Client: My target is the polymerase nucleotidyl transferase domain-containing protein from Thermococcus barophilus.

Its sequence is: MLEEVKRIILEESSKLGITVENVILFGSRARGNYRKDSDWDILIIVKEPLSRTEYRELWRRIYEKVELPADILIVSKKDFEKLKGLKGYVYYYASKEGVKI

My starting design, a 92-residue minibinder, is: SKKREAQELMFDFLDAYLDKKDIPQAKKIMAKAKDPNVRKMMQIMIKNFGDEKATSKELQKLRKKAAGDPTAQSVMLMVVATTSGKLFFANQ

In silico complex, binder last:
């Protein structure tokens, strides 16, 4: 299931000329303390910053094809590295507890 | 879903607010927000237009108050990612 999610992310990114560096599962499903109806929190780290238009288009394409109840977040490598030091914020937890998929 | 719908609306809001700087249109979009915390985000941004430090200060307070609202949290993360954190962390 996560292999299919990763395949969709990589395929749709490639169609738009967007280079994916990593795909990380984070949140309750990565920690193993989830409810049955919990979202799959997916962080996509891309090589270059995206315009809001590029973000929205990639985001829509992924949501349209992914069959899991996923919460999709996309961030550039530069922003991830800059913001992951902020304790109490999602990028910090993704960097500490996230699972590469 | 409620998260997807709220994120789509915020995309429309940010286009009006950031790209076009069309505050009347941003207000019309805000009126469509179903989640009260998402609506409050937009209200804070409109109220403090042009003042990133004031916007950041108020959005940080809202983030803490809305910790139990997964829809608002999802939208906040998208805003951070699409603005490189400038709207939430201008004071840092």
């Amino acid at each position: 299931m996560l292999e299919e999610v990763k395949r969709i992310i990589l395929e749709e990114s490639s169609k738009l000329g967007i280079t994916v560096e990593n795909v990380i599962l984070f949140g309750s499903r990565a920690r193993g303390n989830y409810r049955k109806d919990s979202d799959w929190d997916i962080l996509i780290i891309v090589k270059e910053p995206l315009s809001r238009t590029e973000y929205r288009e990639l985001w829509r394409r992924i949501y349209e094809k992914v069959e899991l109840p996923a919460d999709i977040l996309i961030v550039s490598k530069k922003d991830f590295e800059k913001l992951k030091g902020l304790k109490g914020y999602v990028y910090y937890y993704a960097s500490k507890e996230g699972v590469k998929i | 879903s409620k998260k997807r719908e709220a994120q789509e609306l915020m995309f429309d809001f940010l286009d009006a607010y950031l790209d076009k700087k069309d505050i009347p249109q941003a207000k019309k979009i805000m009126a469509k927000a179903k989640d009260p915390n998402v609506r409050k985000m937009m209200q804070i941004m409109i109220k403090n237009f042009g003042d990133e430090k004031a916007t950041s200060k108020e959005l940080q307070k809202l983030r803490k108050k809305a910790a139990g609202d997964p829809t608002a949290q999802s939208v906040m993360l998208m805003v951070v990612a699409t603005t490189s954190g400038k709207l939430f962390f201008a004071n840092q």

How does it sit on the target?

Consultant: Mainly through its first and fifth helices. All structures and binding effects here are computed, not measured.

On binder helix 1, Phe11 rests among the target's Arg52, Tyr55, Arg56 and Trp59. Around it, the binder's Glu8, Asp12, Asp15 and Asp19 form salt bridges along a positive stripe of the target made of Arg52, Arg56 and Arg60. Binder helix 5 covers the target's Tyr55, Leu73, Tyr89 and Val90, and the loop after it reaches the target's Asp79 and Leu86.

Client: What happens with lysine in place of Ser84, in that binder loop?

Consultant: Predicted binding is essentially unchanged. Serine hydrogen-bonds to the target's Asp79, whereas lysine finds no lasting partner, despite a charge that could suit aspartate. Elsewhere, binder Lys3 gains a salt bridge to target Asp41 and binder Leu18 leaves target Arg52. Such shifts may cancel out, and Ser84 stays.

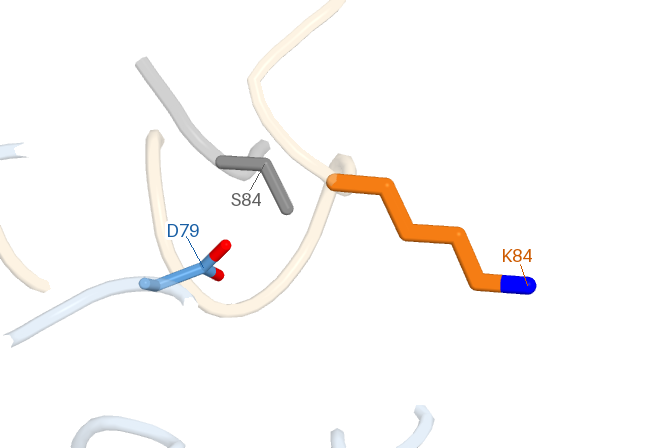
Lysine in place of Ser84 near target Asp79, with the old side chain gray, the new one orange and target residues blue. Each close-up shows one of several predicted models, with close polar atoms joined by dashes; the text follows the consensus of the predictions, so the two can differ.

Client: And valine in place of Thr82, on helix 5?

Consultant: That gives a predicted gain. Threonine lies against the target's Tyr55, while valine touches both Tyr55 and Arg52. The substitution trades a hydroxyl for a methyl with little change in shape, so a nonpolar side chain probably suits this spot beside the aromatic ring. This mutant becomes the parent sequence, the baseline for comparison.

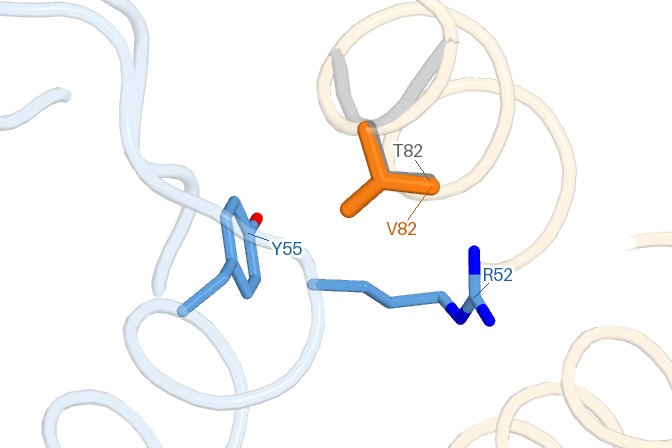
Valine in place of Thr82, with target Arg52 and Tyr55.

Client: What about arginine in place of Phe11, on helix 1?

Consultant: The predicted loss is large. Phenylalanine fits among the target's Arg52, Tyr55, Arg56 and Trp59, but arginine keeps only Arg56, bringing like charges together. Binder Glu8 also loses its salt bridge and backbone hydrogen bond to that residue. Lost packing and repulsion probably both contribute, and Phe11 stays.

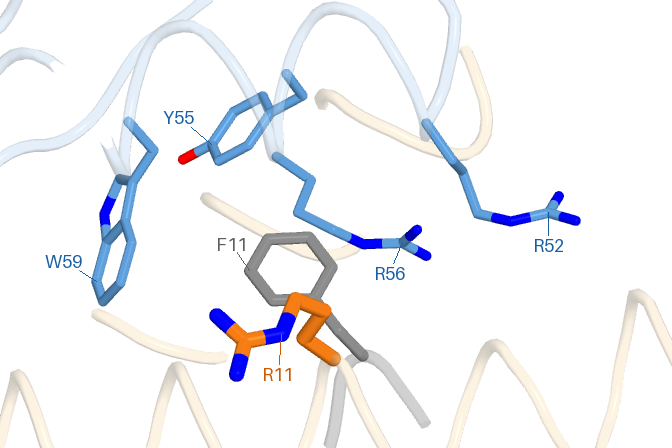
Arginine in place of Phe11, with target Arg52, Tyr55, Arg56 and Trp59.

Client: How does aspartate in place of Leu77, on helix 5, fare?

Consultant: It brings a predicted gain. Leucine contacts the target's Leu73, Tyr89 and Val90; aspartate gives up Tyr89, keeps the others and adds a backbone hydrogen bond with target Tyr91. Binder Arg63 also gains a hydrogen bond to the backbone of target Gly88, and binder Val80 meets target Leu83. A short polar residue may help the binder settle against this target loop. Asp77 joins Val82 in the parent sequence.

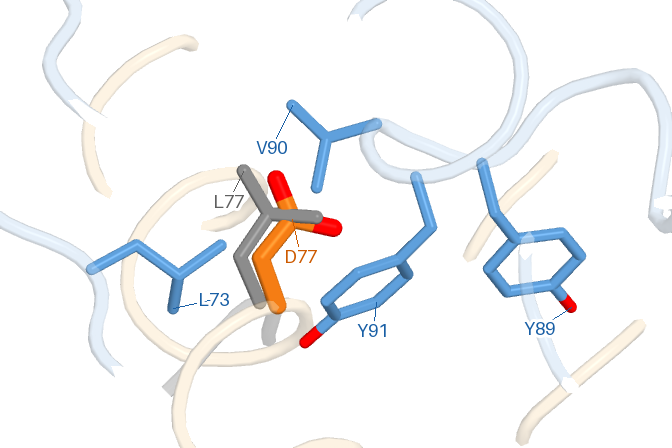
Aspartate in place of Leu77, with target Leu73, Tyr89, Val90 and Tyr91.

Client: Lysine in place of Arg4, near the start of helix 1?

Consultant: The prediction hardly moves. Both long, positive side chains lie against the target's Trp59 and Tyr63, so arginine's guanidinium tip seems dispensable. Binder Gln7 adds a hydrogen bond to target Trp59 without evident benefit. The parent sequence keeps Arg4.

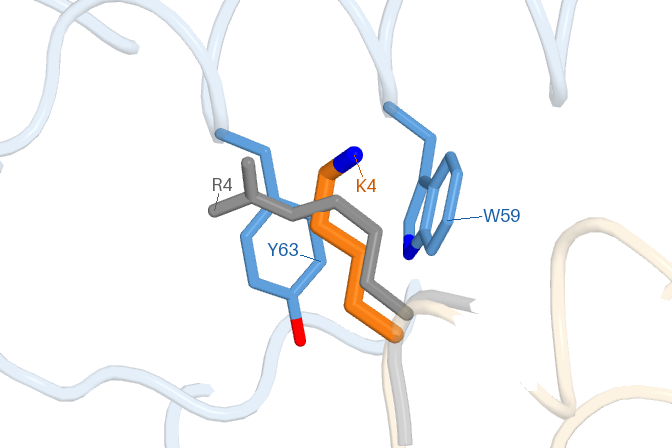
Lysine in place of Arg4, with target Trp59 and Tyr63.

Client: What does alanine in place of Leu14 do, further along that helix?

Consultant: It causes a large predicted loss. Alanine still touches the target's Arg52, as leucine does, but offers far less surface. Backbone hydrogen bonds also disappear between binder Glu8 and target Arg56, and between binder Ala81 and target Tyr91. Leucine's bulk may help seat the wider interface, and it is retained.

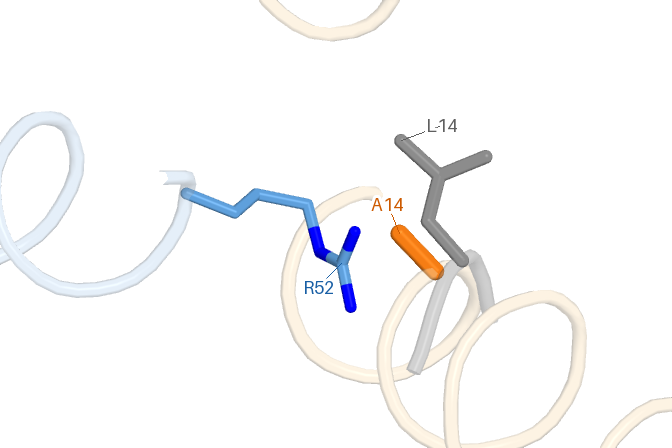
Alanine in place of Leu14, with target Arg52.

Client: And histidine in place of Glu8, also on helix 1?

Consultant: Predicted binding holds level. Glutamate's salt bridges to the target's Arg56 and Arg60 go, but histidine hydrogen-bonds to Arg56, preserves the backbone bond to it and still leans on target Trp59. A negative charge appears optional here when those contacts survive. Glu8 remains.

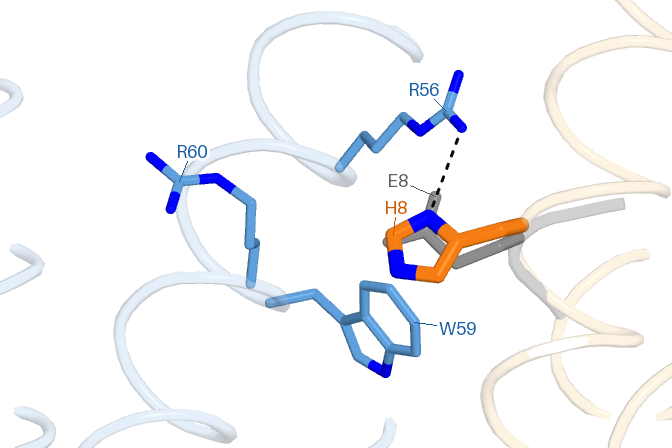
Histidine in place of Glu8, with target Arg56, Trp59 and Arg60.

Client: What about tyrosine in place of Phe88, in the loop after helix 5?

Consultant: This mutant shows a predicted loss. Either ring only grazes the target's Tyr89, so the contacts do not explain the difference. The parent sequence keeps Phe88.

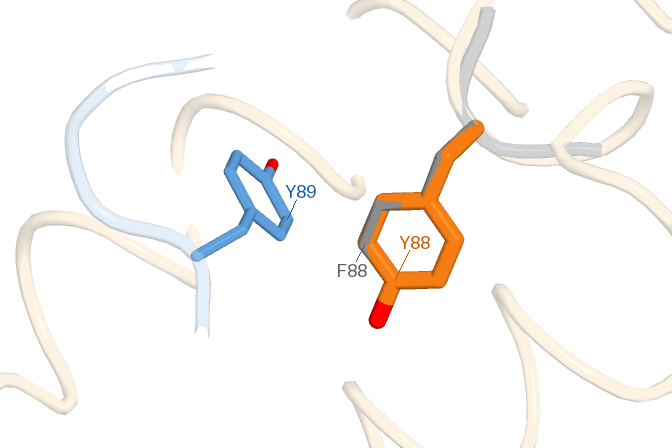
Tyrosine in place of Phe88, with target Tyr89.

Client: How about methionine in place of Arg4?

Consultant: Neither a gain nor a loss is predicted. Methionine covers the target's Trp59 and Tyr63 as arginine does, which suggests that these rings accept a long, flexible chain with or without a charge. The substitution is not carried forward.

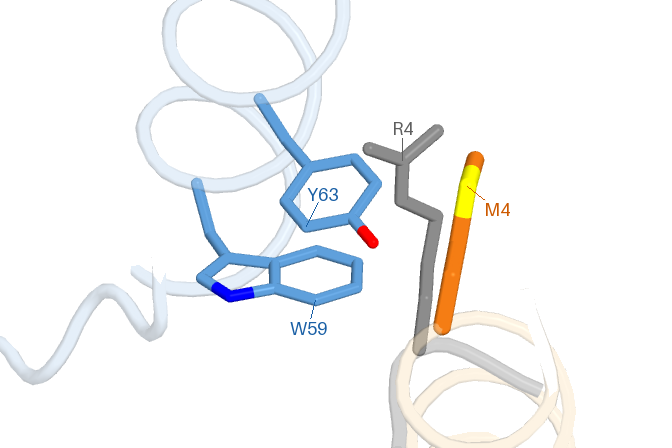
Methionine in place of Arg4, with target Trp59 and Tyr63.

Client: Back on helix 5, what of asparagine in place of Asp77?

Consultant: The result is a predicted gain. Asparagine has the same packing against the target's Leu73 and Val90 and the same backbone hydrogen bond with Tyr91, so contacts alone give no reason. Plausibly, a neutral amide is easier to withdraw from water beside these nonpolar residues than a charged carboxylate. The parent sequence now carries Asn77 and Val82.

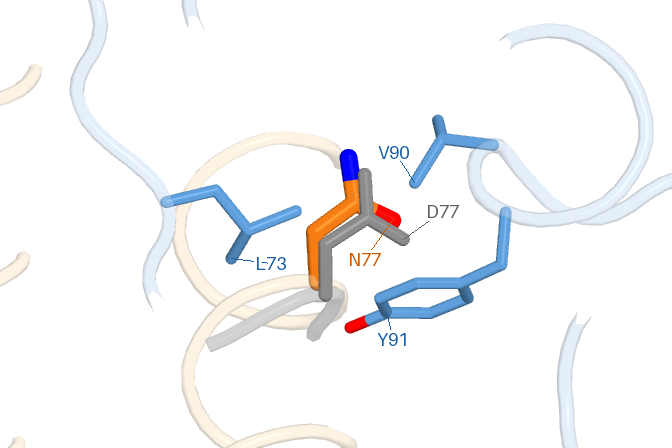
Asparagine in place of Asp77, with target Leu73, Val90 and Tyr91.

Client: What follows from tyrosine in place of Phe11?

Consultant: A predicted loss. Tyrosine keeps the packing with the target's Arg52, Tyr55 and Arg56 and hydrogen-bonds to the Arg52 backbone, but loses Trp59. Binder Leu14 and Asp15 also let go of target Arg52. Accommodating the hydroxyl seems to cost more than its bond returns, so Phe11 stays.

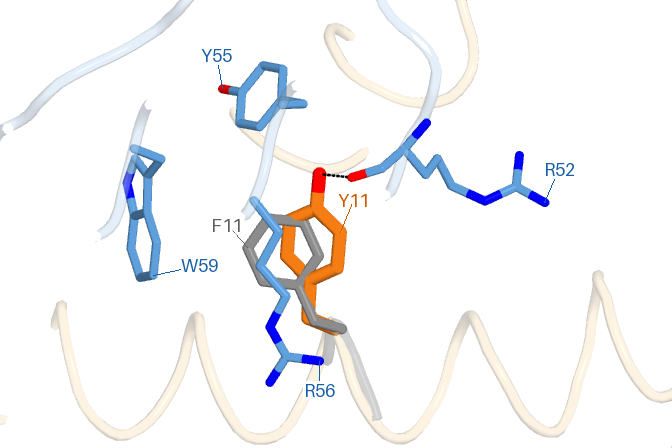
Tyrosine in place of Phe11, with target Arg52, Tyr55, Arg56 and Trp59.

Client: And glycine in place of Asp15, one helical turn along?

Consultant: Here the predicted loss is large. Aspartate forms salt bridges with the target's Arg52 and Arg56, while glycine makes no stable contact. Target Arg52 also loses its salt bridge with binder Asp19 and its packing with binder Leu14, which forms a backbone hydrogen bond to it instead. The missing charge probably matters, and glycine may loosen the helix too. Asp15 is kept.

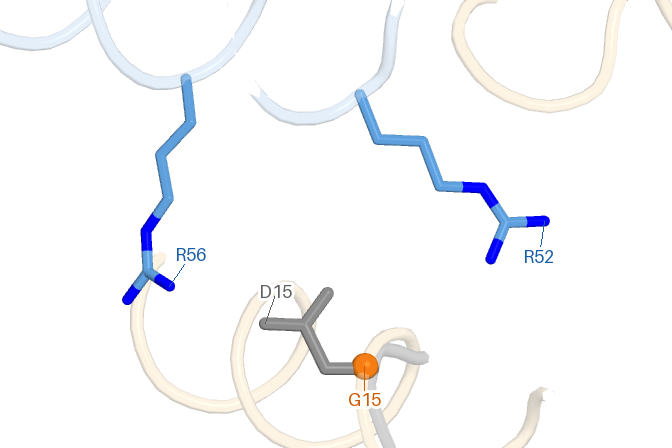
Glycine in place of Asp15, with target Arg52 and Arg56.

Client: What does lysine in place of Arg4 do now that the parent sequence has Asn77?

Consultant: Again, predicted binding is about the same. Lysine takes over arginine's packing against the target's Trp59 and Tyr63, and binder Gln7 once more gains a hydrogen bond to that tryptophan. Arg4 stays.

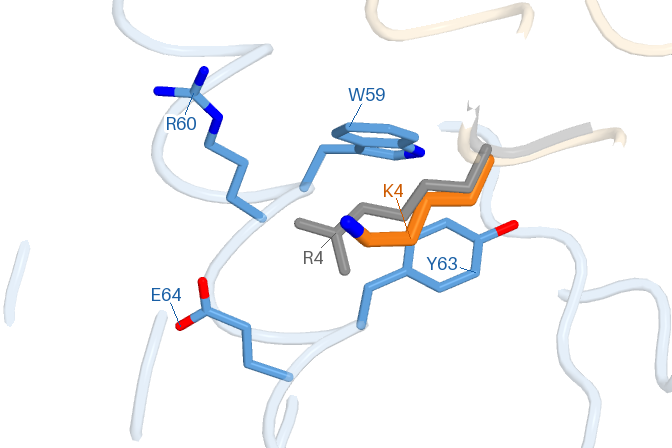
Lysine in place of Arg4, with target Trp59, Arg60, Tyr63 and Glu64.

Client: How does alanine in place of Val82 compare?

Consultant: It comes out roughly even in the prediction. Alanine keeps the target's Tyr55 but no longer reaches Arg52. Binder Ala81 now touches that tyrosine too, while binder Ser84 loses its backbone hydrogen bond with target Lys82. Valine's advantage over threonine may therefore owe more to removing the hydroxyl than to reaching Arg52. Val82 remains.

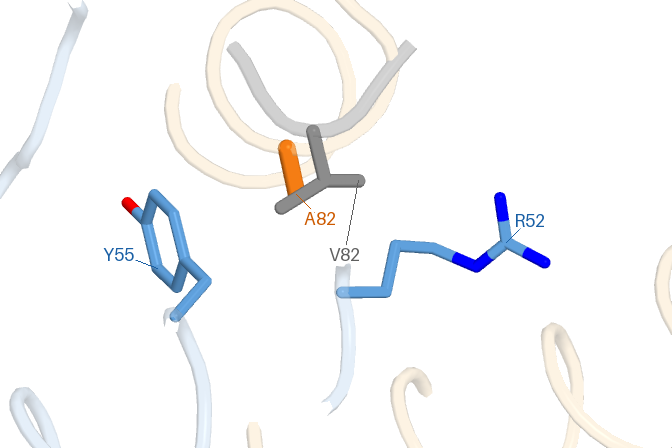
Alanine in place of Val82, with target Arg52 and Tyr55.

Client: What about tryptophan in place of Phe11?

Consultant: That substitution leads to a predicted loss. Like phenylalanine, tryptophan contacts the target's Arg52, Tyr55, Arg56 and Trp59. However, binder Leu14 and Asp15 lose their hold on target Arg52, and binder Glu8 loses its backbone hydrogen bond with target Arg56. The larger ring probably crowds its neighbours, and the parent sequence keeps Phe11.

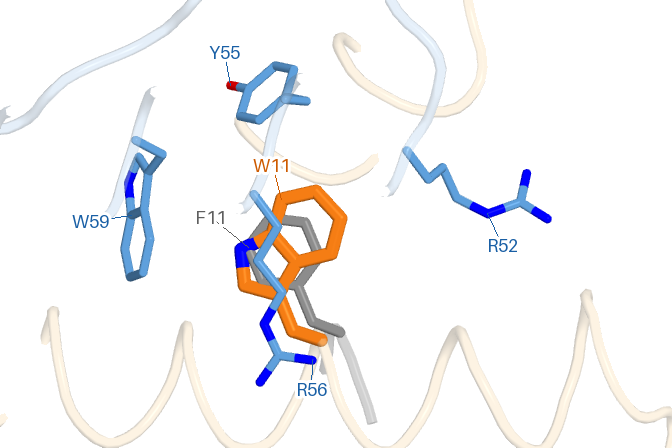
Tryptophan in place of Phe11, with target Arg52, Tyr55, Arg56 and Trp59.

Client: And leucine in place of Phe89, in the loop after helix 5?

Consultant: No real change is predicted. Phenylalanine touches the target's Leu83, Leu86 and Tyr89, and leucine retains all but Leu83. A smaller hydrophobic side chain appears sufficient, though Phe89 stays.

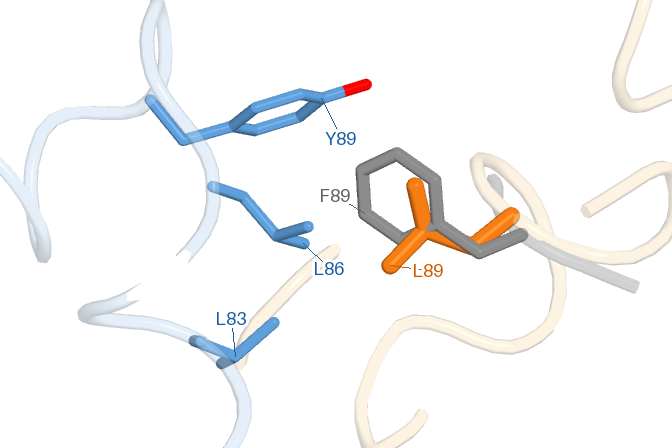
Leucine in place of Phe89, with target Leu83, Leu86 and Tyr89.

Client: What happens with arginine in place of Asn77?

Consultant: There is a large predicted loss, and the binder adopts a different pose. Asparagine's contacts with the target's Leu73, Val90 and Tyr91 vanish. Arginine instead forms salt bridges with target Asp39 and Asp71, lies against Tyr63 and Ala70, and hydrogen-bonds to the Ala70 backbone. It is probably too long for the original site, and new salt bridges in another pose need not compensate. Asn77 is retained.

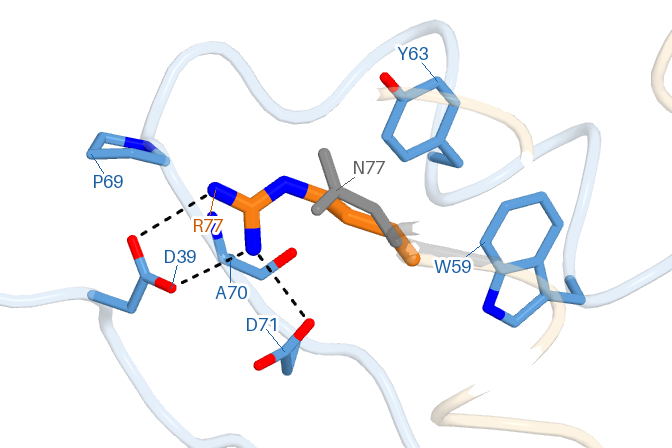
Arginine in place of Asn77, with the old binder laid onto the new pose and target Asp39, Trp59, Tyr63, Pro69, Ala70 and Asp71.

Client: How about threonine in place of Asp19, on helix 1?

Consultant: Predicted binding stays much as it is. A hydrogen bond replaces the salt bridge to target Arg52, and binder Asp15 loses its salt bridges to target Arg52 and Arg56. Since that is tolerated, broken bridges alone may not explain the loss with glycine at position 15. Asp19 remains.

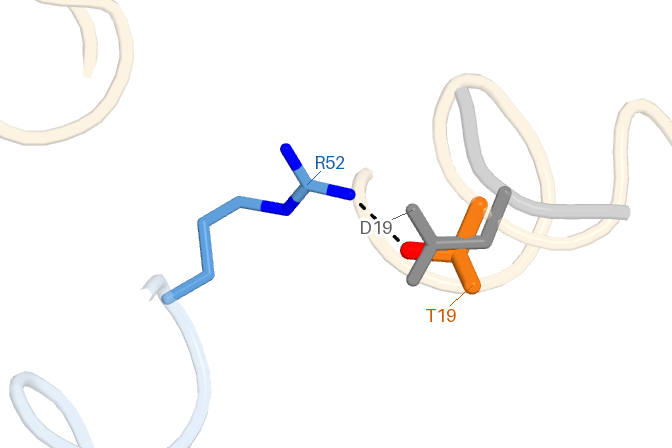
Threonine in place of Asp19, with target Arg52.

Client: And tryptophan in place of Ser84?

Consultant: This mutant carries a predicted loss. In the parent sequence, serine hydrogen-bonds to the target's Asp79 and has a backbone hydrogen bond with its Lys82. Tryptophan merely rests against Asp79, and a bulky ring is probably a poor partner for that carboxylate. Ser84 stays.

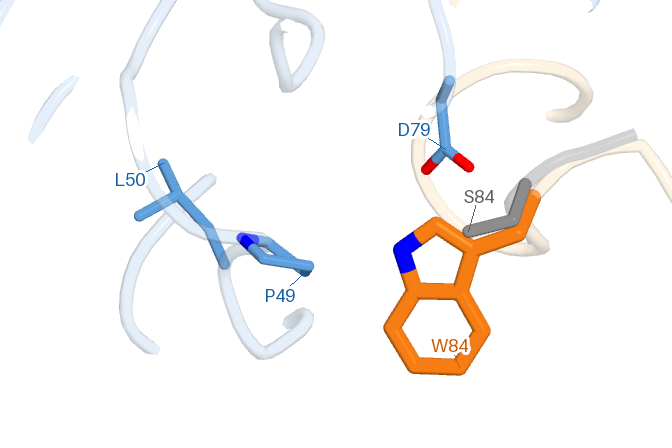
Tryptophan in place of Ser84, with target Pro49, Leu50 and Asp79.

Client: Which design is best overall?

Consultant: The one with valine in place of Thr82 and asparagine in place of Leu77, the latter reached through aspartate. It shows a large predicted gain over the starting design, and its interface is modelled with confidence.

Its sequence is: SKKREAQELMFDFLDAYLDKKDIPQAKKIMAKAKDPNVRKMMQIMIKNFGDEKATSKELQKLRKKAAGDPTAQSVMNMVVAVTSGKLFFANQ

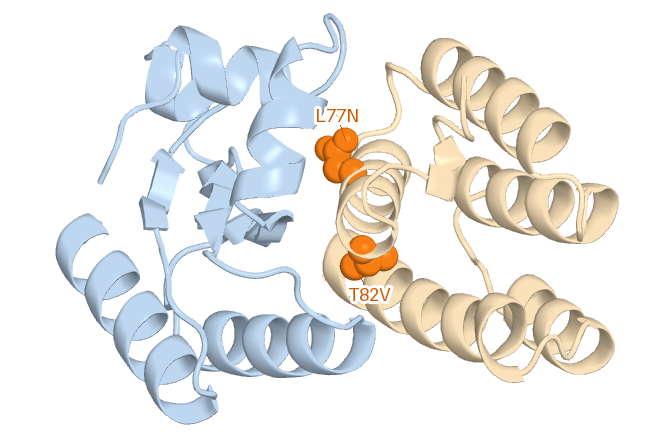
The final complex, with the target pale blue, the binder pale orange and the changed side chains, Asn77 and Val82, as orange spheres.

Client: So what does this target want from a binder?

Consultant: On helix 1, the predictions favor phenylalanine at position 11, fitted among the target's Arg52, Tyr55, Arg56 and Trp59, supported by leucine's bulk at 14 and by aspartate at 15, facing the arginines. On helix 5, they favor a short, neutral, polar side chain at 77, with asparagine the best of those tried, and a small nonpolar one at 82 beside target Tyr55.

There is latitude at binder positions 4, 8, 19 and 89, where the tolerated substitutions keep some packing or hydrogen bonding, and position 84 accepts lysine as well as serine. The predictions argue against positive charge or a larger ring at 11, trimming 14 to alanine or 15 to glycine, arginine at 77, tryptophan at 84 and tyrosine at 88.